Researcher: This site sets an awkward chemical problem. Leucines and a valine share its helices with aspartates, an arginine and polar side chains, so a binder has to cover the greasy patches without leaving charges unanswered. The target is the lysozyme inhibitor LprI-like N-terminal domain-containing protein from Oxalobacteraceae, and the binder is a 65-residue minibinder.

Target sequence: MKMPHVLAGLLLVISGAAAAQDQALLQEALKDCDKNQLTMNVCASHRYTAADQILNQQYKKLMAQQDATGKQRLRDAQRAWIGFRDKDCLANTGLREESGSIWPLLHFSCLERHTVQRSEDLKVQACGMEGCAR

Starting binder: LSKEFWDNQEALKAALEILQAALEKLDPKEDPELYAAVKRLNDAVMDAIVERVHRSLREEAGYRR

A model of the two together, with the target as the first chain:
């Protein structure tokens, strides 16, 4: 058996075990997000990631409705919004090194709040442009 | 601390619990340098745990194609 096949098999096992540990920690935290600072931080990361997935879906939906000029305008608006979100969250929660163990909770919660609002804004735009699509 | 430690969530979680218990017992007035060092390590371990979970969430959501 050649060394590359053995290394490939070992790498797959290591990757699977690491992902299983991350998933188990997440699932344990989701049982009681308010239990302690670790669970609050992990649950905030989970909420932001879910909100970001929804935003990406809404953005793609609205983008598909646009002609070439509209696509460029929407792309530019989204980039500006990302810049605003990041600067606003920096202003509200500071840098990681200026805070303590609560910082991930504050940071991800700020990102989530902005992301949820942006998703609603894009949803309204998509509905209005289609004459009240569902 | 070794790569094996930073790649093991169960070890990171166990270390966090020990560090938090130590912070509860340390008096920052008696040994401010030790307290600060333990707090910095606690925060680094917390960040490592959260970043690994966040990275795992992004990979599951963003790279499913």
């Amino acid at each position: 058996m050649k060394m590359p096949h053995v290394l490939a098999g070992l790498l797959l096992v290591i990757s699977g075990a690491a992902a299983a540990q991350d998933q188990a920690l997440l699932q344990e935290a989701l049982k009681d997000c308010d239990k302690n600072q670790l669970t609050m931080n992990v649950c905030a990361s989970h909420r932001y990631t879910a909100a970001d997935q929804i935003l990406n879906q809404q953005y793609k939906k609205l983008m598909a409705q646009q002609d070439a000029t509209g696509k460029q305008r929407l792309r530019d608006a989204q980039r500006a919004w990302i810049g605003f979100r990041d600067k606003d969250c920096l202003a509200n929660t500071g840098l990681r090194e200026e805070s303590g163990s609560i910082w991930p909770l504050l940071h991800f919660s700020c990102l989530e709040r902005h992301t949820v609002q942006r998703s609603e804004d894009l949803k309204v735009q998509a509905c209005g442009m289609e004459g009240c699509a569902r | 601390l070794s790569k094996e430690f930073w790649d093991n969530q169960e070890a990171l979680k166990a270390a966090l619990e020990i560090l938090q218990a130590a912070l509860e017992k340390l008096d920052p007035k008696e040994d401010p340098e030790l307290y600060a060092a333990v707090k910095r390590l606690n925060d680094a371990v917390m960040d490592a745990i959260v970043e690994r979970v966040h990275r795992s969430l992004r990979e599951e959501a963003g790279y499913r194609r």

How does the starting design meet that surface?

Modeller: First, a caution: every statement here about structure or binding comes from computation, and none of it has been measured. The binder uses mainly two helices. Its Leu16, Met46, Ile49, Val53 and Leu57 cover target Leu25, Leu26, Leu38 and Val42. Its Asp47 forms a salt bridge with target Arg96, and its Arg52 does the same with target Asp22. This design is the incumbent until a candidate is predicted to beat it.

Researcher: Take a candidate with Leu16 to Met and Glu60 to Asp. Leu16, on helix 2, rests against target Leu38, while Glu60, on helix 3, only grazes target Gln23. Are these edits harmful or helpful?

Modeller: Harmful, going by the prediction, so the incumbent stays. Met16 still rests on Leu38 and Asp60 still grazes Gln23. The contacts don't explain the drop.

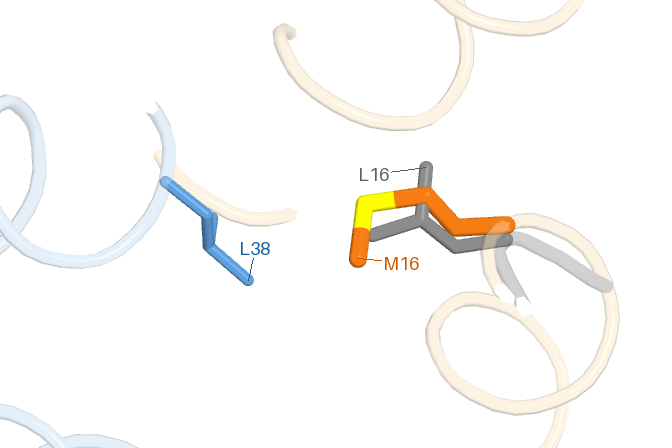
Leu16 to Met beside target Leu38 (blue), with the old side chain gray, the new one orange, and the old binder laid onto the new pose. These views use one predicted model apiece and draw its polar contacts as dashes; the discussion ignores those that don't recur across predictions.

Researcher: Next, Glu10 to Pro, Glu24 to Asp and Leu57 to Met. Glu10 lies against target Gln21, Glu24 touches nothing steadily, and Leu57, on helix 3, covers target Leu26, Ser45, His46 and Thr49. If I were deciding whether to order this candidate, would it bind better or worse?

Modeller: Neither; predicted binding is about the same, and the incumbent is kept. Pro10 and Met57 hold the same contacts as their predecessors, while small changes nearby include a new hydrogen bond from binder Ser56 to target Gln23. Met is nonpolar and close to Leu in size, which probably explains why position 57 accepts it.

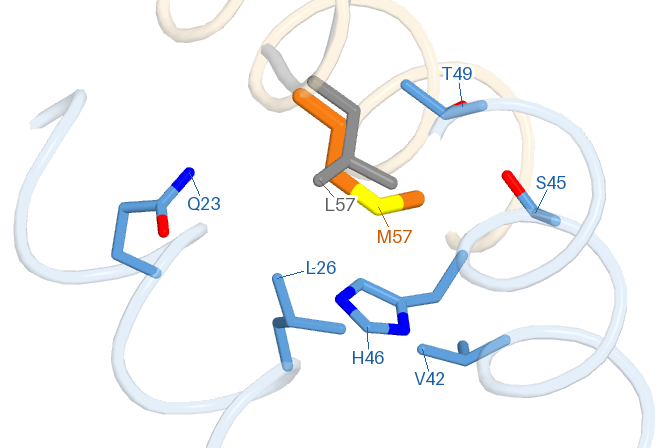
Leu57 to Met, with target Gln23, Leu26, Val42, Ser45, His46 and Thr49.

Researcher: Now Leu41 to Phe, Ala48 to Arg and His54 to Ala, all on helix 3. Leu41 and Ala48 have no steady target contact. His54 hydrogen-bonds to target Ser45 and lies against target Tyr48 and Phe108. How would you classify this candidate?

Modeller: Affinity-reducing, by prediction; the incumbent stands. Ala54 merely brushes Ser45 and no longer reaches Tyr48 or Phe108. Its side chain is probably too small to cover those two rings, though the other edits may share the blame.

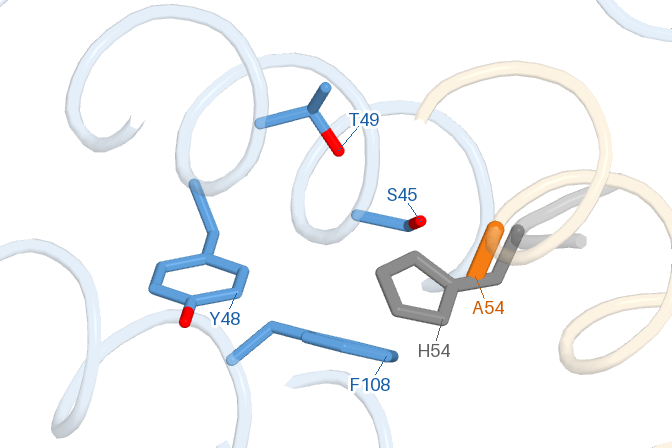
His54 to Ala, with target Ser45, Tyr48, Thr49 and Phe108.

Researcher: Consider Ile49 to Thr with Arg52 to His. Ile49 sits over target Leu25 and Leu38, and Arg52 both packs against target Asp22 and forms a salt bridge with it. Does this candidate show enhanced affinity over the incumbent?

Modeller: No, it is strongly diminished in the prediction, and the incumbent doesn't change. Thr49 only skims the two leucines. His52 keeps a hydrogen bond to Asp22 but not the salt bridge. Thr is smaller and more polar than Ile, so it likely suits a leucine patch poorly; how much His52 contributes can't be separated.

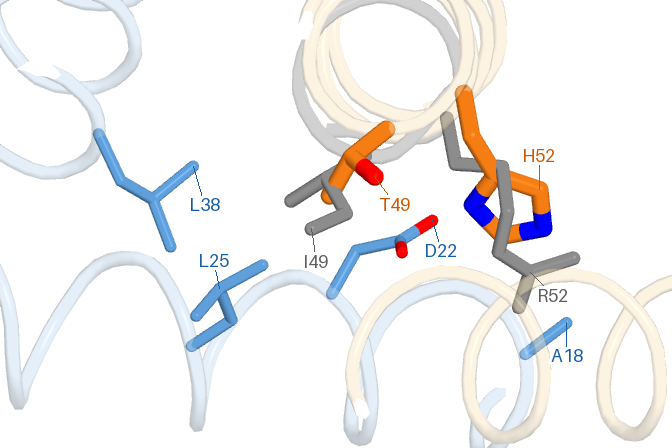
Arg52 to His and Ile49 to Thr, with target Ala18, Asp22, Leu25 and Leu38.

Researcher: Another from the panel: Met46 to Tyr, Arg52 to Asn and Ser56 to Arg. Met46 covers target Gln37, Leu38 and Ser101; Arg52 pairs with target Asp22; Ser56 also touches Asp22. Does this make the binder stick better?

Modeller: No, predicted binding gets much worse, so the incumbent remains. Tyr46 gains a hydrogen bond to the backbone of Leu38 but leaves Gln37. Asn52 barely reaches Asp22, and Arg56 takes over the salt bridge there. Binder Leu16 also comes away from Leu38. Moving the positive charge from 52 to 56 apparently doesn't rescue this combination.

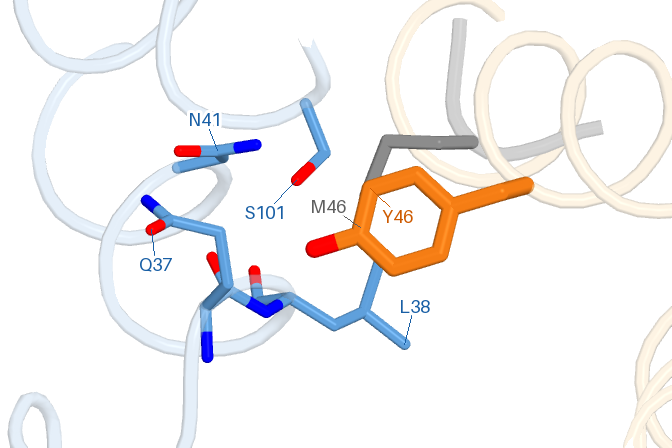
Met46 to Tyr, with target Gln37, Leu38, Asn41 and Ser101.

Researcher: What about Asn8 to Glu, Arg52 to Ile and Leu57 to Gln? Asn8 grazes target Gln21, Arg52 answers target Asp22, and Leu57 covers target Leu26, Ser45, His46 and Thr49. Harmful or helpful?

Modeller: Harmful, and by a wide margin in the prediction; the incumbent holds. The model can't settle on how this candidate would sit, so no new contacts can be read. A likely factor is that Ile52 has no charge to offer Asp22, while Gln57 brings a polar group to Leu26.

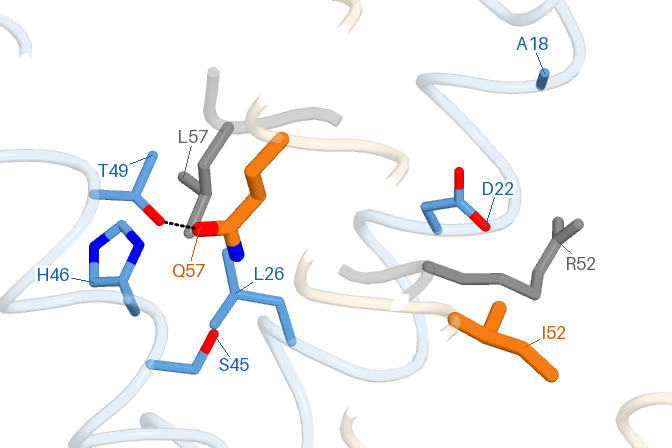
Leu57 to Gln and Arg52 to Ile, with target Ala18, Asp22, Leu26, Ser45, His46 and Thr49.

Researcher: Then Gln9 to Met and His54 to Phe. Gln9, on helix 2, packs on target Gln21 and Leu25, with hydrogen bonds to Gln21 and Asp22. His54 bonds to target Ser45 and lies against Tyr48 and Phe108. Better or worse, if I had to choose whether to order it?

Modeller: Better; binding is predicted to improve, and this candidate becomes the incumbent. Met9 keeps Gln21 and Leu25 but gives up the hydrogen bonds. Phe54 loses its bond to Ser45 yet packs on Ser45, Tyr48 and Phe108. A nonpolar aromatic ring plausibly suits that aromatic pair, but the two edits came together and can't be credited separately.

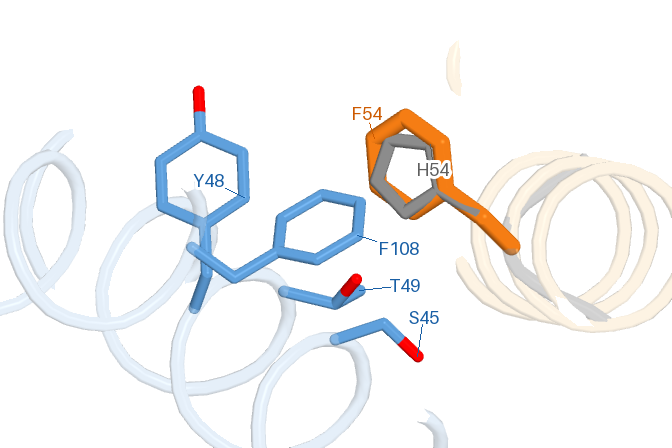
His54 to Phe, with target Ser45, Tyr48, Thr49 and Phe108.

Researcher: From that new incumbent, try Met46 to Lys, Asp47 to Leu and Phe54 to Thr. Met46 covers target Gln37, Leu38 and Ser101, Asp47 pairs with target Arg96, and Phe54 covers Ser45, Tyr48 and Phe108. What class does it fall in?

Modeller: Affinity-reducing, and severely so in the prediction; the incumbent is unchanged. Again the model finds no placement it trusts, so contacts can't be compared. Leu47 can't answer the charge on Arg96, which may be part of the reason.

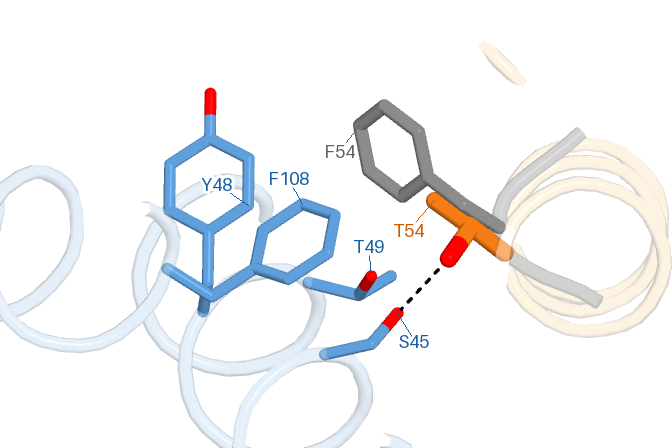
Phe54 to Thr, with target Ser45, Tyr48, Thr49 and Phe108.

Researcher: Next come Met9 to Trp, Ala61 to Met and Tyr63 to Phe. Met9 touches target Gln21 and Leu25, Ala61 touches target Gln53, and Tyr63, in the end loop, hydrogen-bonds to target Asp52 and packs on Asp52 and Gln53. Is affinity enhanced?

Modeller: No, the prediction has it greatly diminished, and the incumbent stays in place. Trp9 actually reaches further, adding Leu38 and a backbone hydrogen bond to Gln21. Met61 shifts to Thr49, and Phe63 keeps only its packing on Asp52. Phe lacks the hydroxyl of Tyr, so the lost hydrogen bond is one plausible cause among three edits.

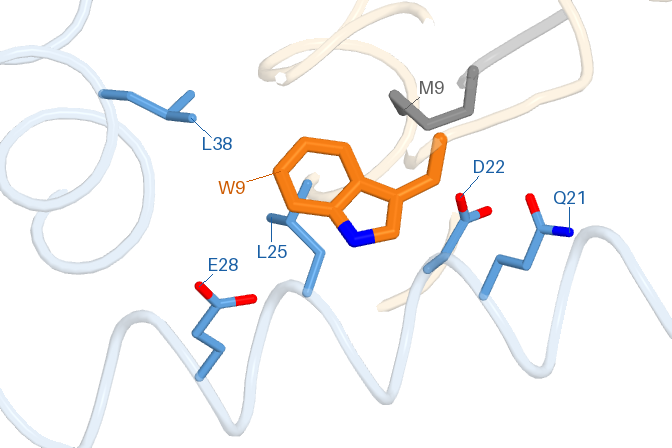
Met9 to Trp, with target Gln21, Asp22, Leu25, Glu28 and Leu38.

Researcher: A smaller change: Asn8 to Arg and Ile49 to Val. Asn8 now has no steady target contact; Ile49 covers target Leu25 and Leu38. Would this make the binder stick better?

Modeller: No, predicted binding is far worse, and the incumbent is retained. Arg8 still touches nothing steadily. Val49 holds Leu38 but lets go of Leu25. Val is smaller than Ile, so it probably covers less of the leucine patch, although Arg8 can't be ruled out as a cause.

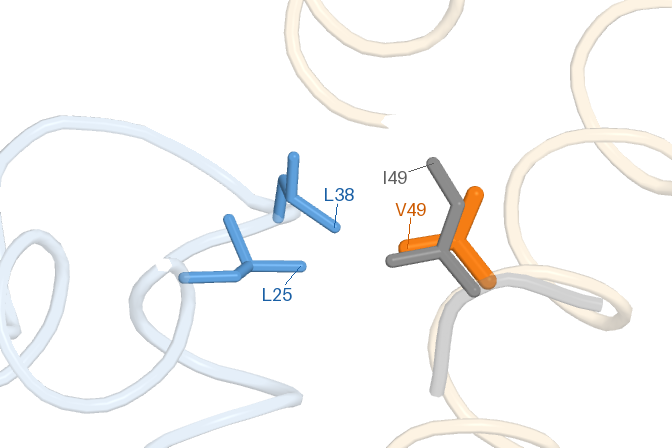
Ile49 to Val, with target Leu25 and Leu38.

Researcher: Now Met9 to Pro, Leu57 to Met and Ala61 to Leu. Met9 touches target Gln21 and Leu25, Leu57 covers Leu26, Ser45, His46 and Thr49, and Ala61 rests on Gln53. Helpful or harmful?

Modeller: Helpful, according to the prediction, and this candidate becomes the incumbent. Pro9 touches Ala18 and Gln21, while Met57 and Leu61 keep the contacts of the residues they replace. Binder Lys13 gains Leu38 and Val50 gains Asn41, while Ile49 loses Leu25. Leu61 may simply offer more nonpolar surface than Ala, but no variant isolates any of the three edits.

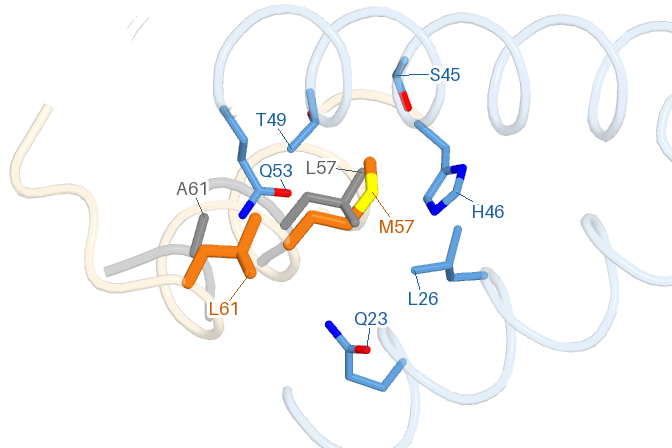
Leu57 to Met and Ala61 to Leu, with target Gln23, Leu26, Ser45, His46, Thr49 and Gln53.

Researcher: On this incumbent, take Met46 to Tyr, Asp47 to Glu and Leu61 to His. Met46 covers target Gln37, Leu38 and Ser101, Asp47 bridges to Arg96, and Leu61 lies on Gln53. Should I expect better or worse binding?

Modeller: Worse; the predicted drop is large, and the incumbent stays. All three new residues keep the old contacts, and Tyr46 adds a hydrogen bond to the backbone of Leu38. Yet binder Lys13 and Leu16 both come off Leu38. The bulkier Tyr may be crowding them.

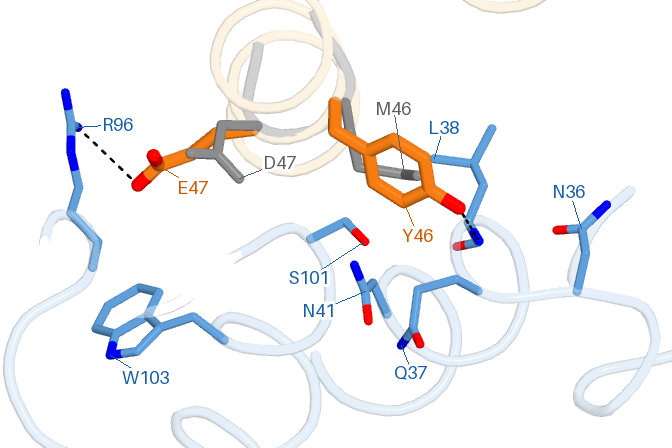
Met46 to Tyr and Asp47 to Glu, with target Asn36, Gln37, Leu38, Asn41, Arg96, Ser101 and Trp103.

Researcher: Suppose helix 2 gets bigger rings: Lys13 to Phe and Leu16 to Phe, along with Ile49 to Val. Lys13 packs on target Leu25 and Leu38; Leu16 and Ile49 both rest on Leu38. How do you classify that?

Modeller: Affinity-reducing, by prediction, so the incumbent is kept. Phe13 spreads over Leu25, Glu28, Ala29, Leu38 and Thr39, Phe16 adds Asn36, and Val49 keeps Leu38. But Pro9 and Glu10 leave Gln21. The large rings may be shifting their neighbours, so extra contact doesn't bring a predicted gain.

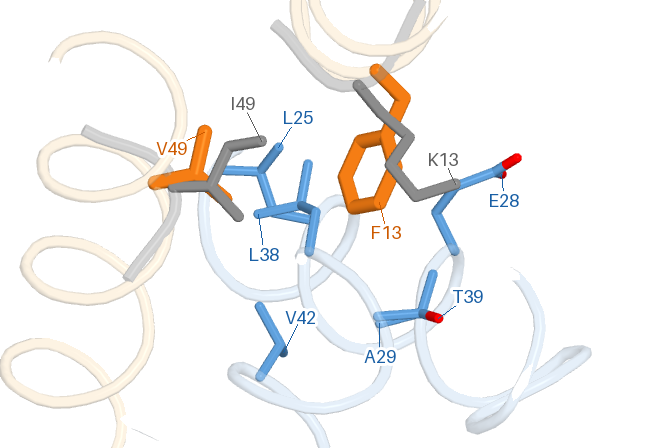
Lys13 to Phe and Ile49 to Val, with target Leu25, Glu28, Ala29, Leu38, Thr39 and Val42, and the old binder laid onto the new pose.

Researcher: Then Glu10 to Pro with Ala44 to Glu. Glu10 touches target Gln21, and Ala44 has no steady contact. Any enhancement over the incumbent?

Modeller: No, the two are predicted to be comparable, and the incumbent carries on. Pro10 keeps Gln21 and Glu44 touches nothing steadily. Gln21 is uncharged, so a charge at position 10 probably matters little.

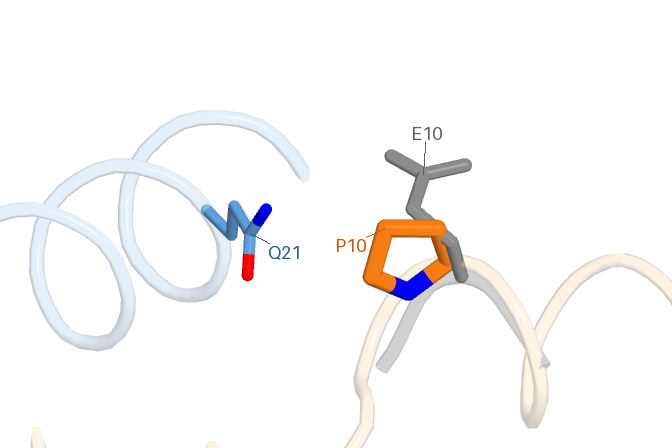
Glu10 to Pro, with target Gln21.

Researcher: Next, Asp47 to Glu, Val50 to Leu and Tyr63 to His. Asp47 bridges to target Arg96 and Val50 touches Asn41. Tyr63 hydrogen-bonds to Asp52, Asn56 and the backbone of Gln53, and packs on Asp52 and Gln53. Does binding improve?

Modeller: No, it becomes much worse in the prediction; the incumbent doesn't move. Glu47 keeps its bridge and Leu50 adds Val42 and Pro104, but His63 has no steady contact at all. Losing Tyr63's whole set of polar contacts is the likeliest reason, though not an isolated one.

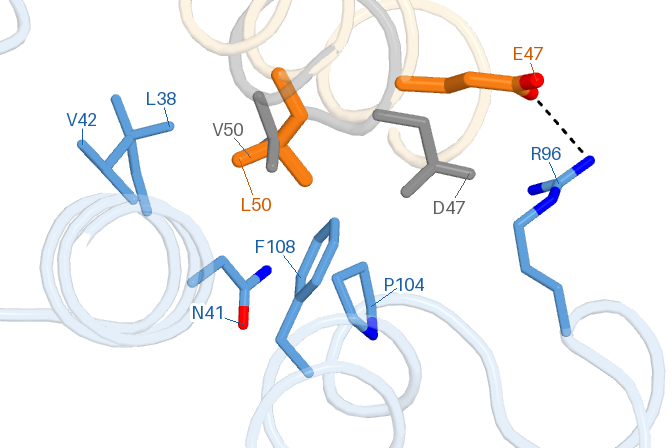
Val50 to Leu and Asp47 to Glu, with target Leu38, Asn41, Val42, Arg96, Pro104 and Phe108.

Researcher: Here is Asp43 to Glu with Val53 to Phe. Asp43 sits against target Gly100 and Ser101, and Val53 against Leu25 and Leu26. Harmful or helpful?

Modeller: Harmful, with a large predicted loss, so the incumbent survives. Glu43 keeps only Gly100. Phe53 covers more, adding Asp22, Val42 and Ser45, but binder Lys13 leaves both leucines and Arg52 no longer packs on Asp22. The larger ring may be displacing its neighbours.

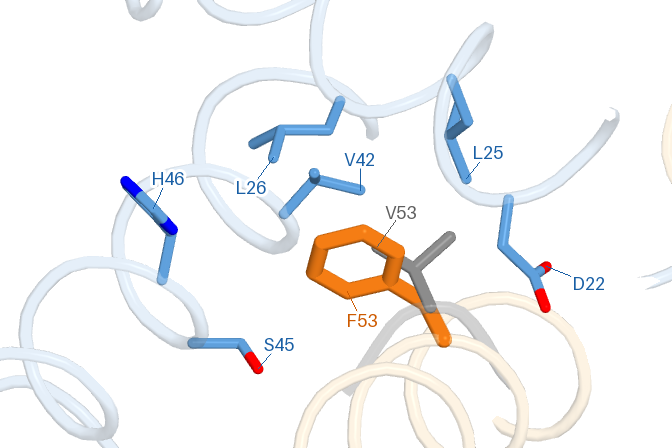
Val53 to Phe, with target Asp22, Leu25, Leu26, Val42, Ser45 and His46.

Researcher: What of Glu10 to Asn, Met46 to Gln and Arg52 to Glu? Glu10 touches target Gln21, Met46 covers Gln37, Leu38 and Ser101, and Arg52 bridges to Asp22. Better or worse, were I to order it?

Modeller: Worse; binding is predicted to drop, and the incumbent stays. Asn10 keeps Gln21, Gln46 only grazes its former partners, and Glu52 now faces Asp22. Two negative charges side by side repel, a probable contributor here.

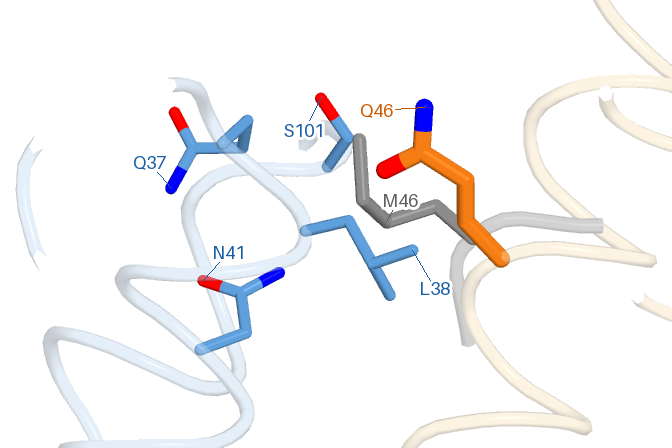
Met46 to Gln, with target Gln37, Leu38, Asn41 and Ser101.

Researcher: Now Asp43 to Tyr and Phe54 to Leu. Asp43 touches target Gly100 and Ser101; Phe54 covers Ser45, Tyr48 and Phe108. Which class?

Modeller: Affinity-reducing, and strongly, in the prediction; no change of incumbent. Tyr43 keeps both contacts, but Leu54 holds only Phe108. Binder Arg58 also loses its salt bridge with Asp52. Leu is nonpolar but has no ring, which may be why it covers this aromatic spot less well.

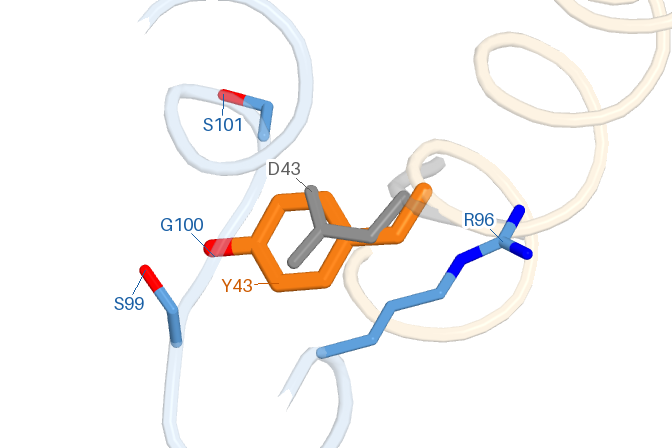
Asp43 to Tyr, with target Arg96, Ser99, Gly100 and Ser101.

Researcher: And Glu10 to Lys, Phe54 to Ser and Tyr63 to Ala? Glu10 touches target Gln21, Phe54 covers Ser45, Tyr48 and Phe108, and Tyr63 makes its hydrogen bonds to Asp52, Asn56 and the Gln53 backbone. Is affinity enhanced?

Modeller: No, it is predicted to be diminished, and the incumbent stays. Lys10 keeps Gln21 and adds a backbone hydrogen bond to it. Ser54 bonds to Ser45 but abandons both aromatics, and Ala63 touches nothing steadily. Small side chains at 54 and 63 probably give up too much contact.

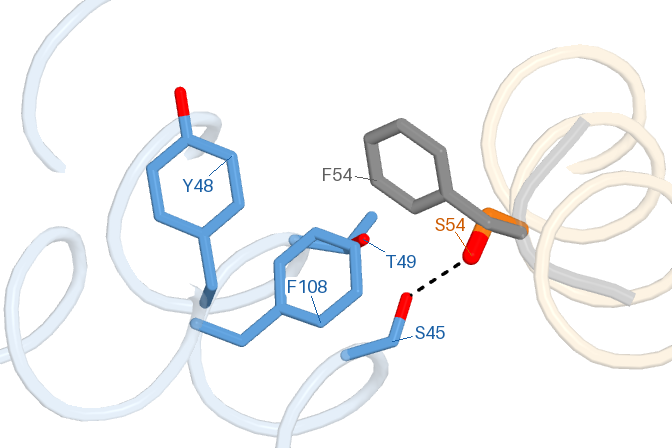
Phe54 to Ser, with target Ser45, Tyr48, Thr49 and Phe108.

Researcher: So which design comes out on top?

Modeller: The one carrying Gln9 to Pro, His54 to Phe, Leu57 to Met and Ala61 to Leu. It is predicted to bind far better than the starting design.

Final binder: LSKEFWDNPEALKAALEILQAALEKLDPKEDPELYAAVKRLNDAVMDAIVERVFRSMREELGYRR

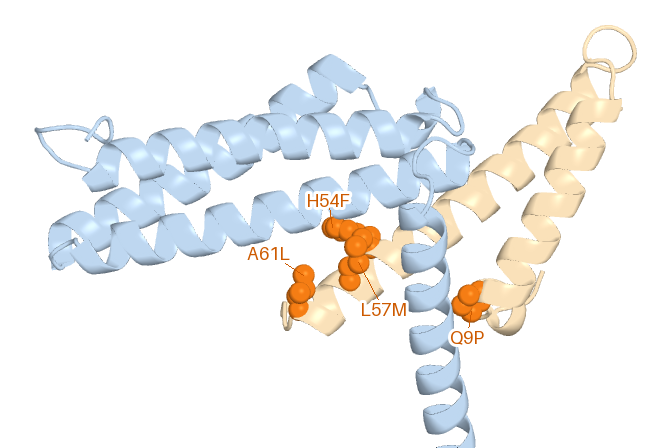
The whole final complex, target pale blue and binder pale orange, with the side chains that differ from the start shown as orange spheres.

Researcher: What does this target want from a binder, then?

Modeller: The predictions favor a nonpolar strip on helix 3 facing the target's leucines: Met46, Ile49, Val53 and either Leu or Met at 57. Every replacement tried at 46, 49 and 53 came in a candidate that fell, including larger, polar and slightly smaller side chains. Leu16 supports the strip from helix 2, and neither Met nor Phe there came with a gain.

Position 54 favors Phe, against target Tyr48 and Phe108; Ala, Thr, Leu and Ser all came with losses. Arg52 should stay positive opposite Asp22, since His, Asn, Ile and Glu all accompanied losses. Tyr63 is best kept for its polar contacts around Asp52. Asp47 answers Arg96; Glu keeps that bridge, yet both candidates carrying it fell, for reasons their other edits obscure.

Position 10 is forgiving, as Pro there was neutral twice. Pro9 and Leu61 belong to the best design, but their separate worth is unknown. What to avoid is polarity against the leucines, a lost or reversed charge at 52, and the assumption that a bigger side chain with more contacts must help. Most edits came in groups, so these are leanings to test one at a time.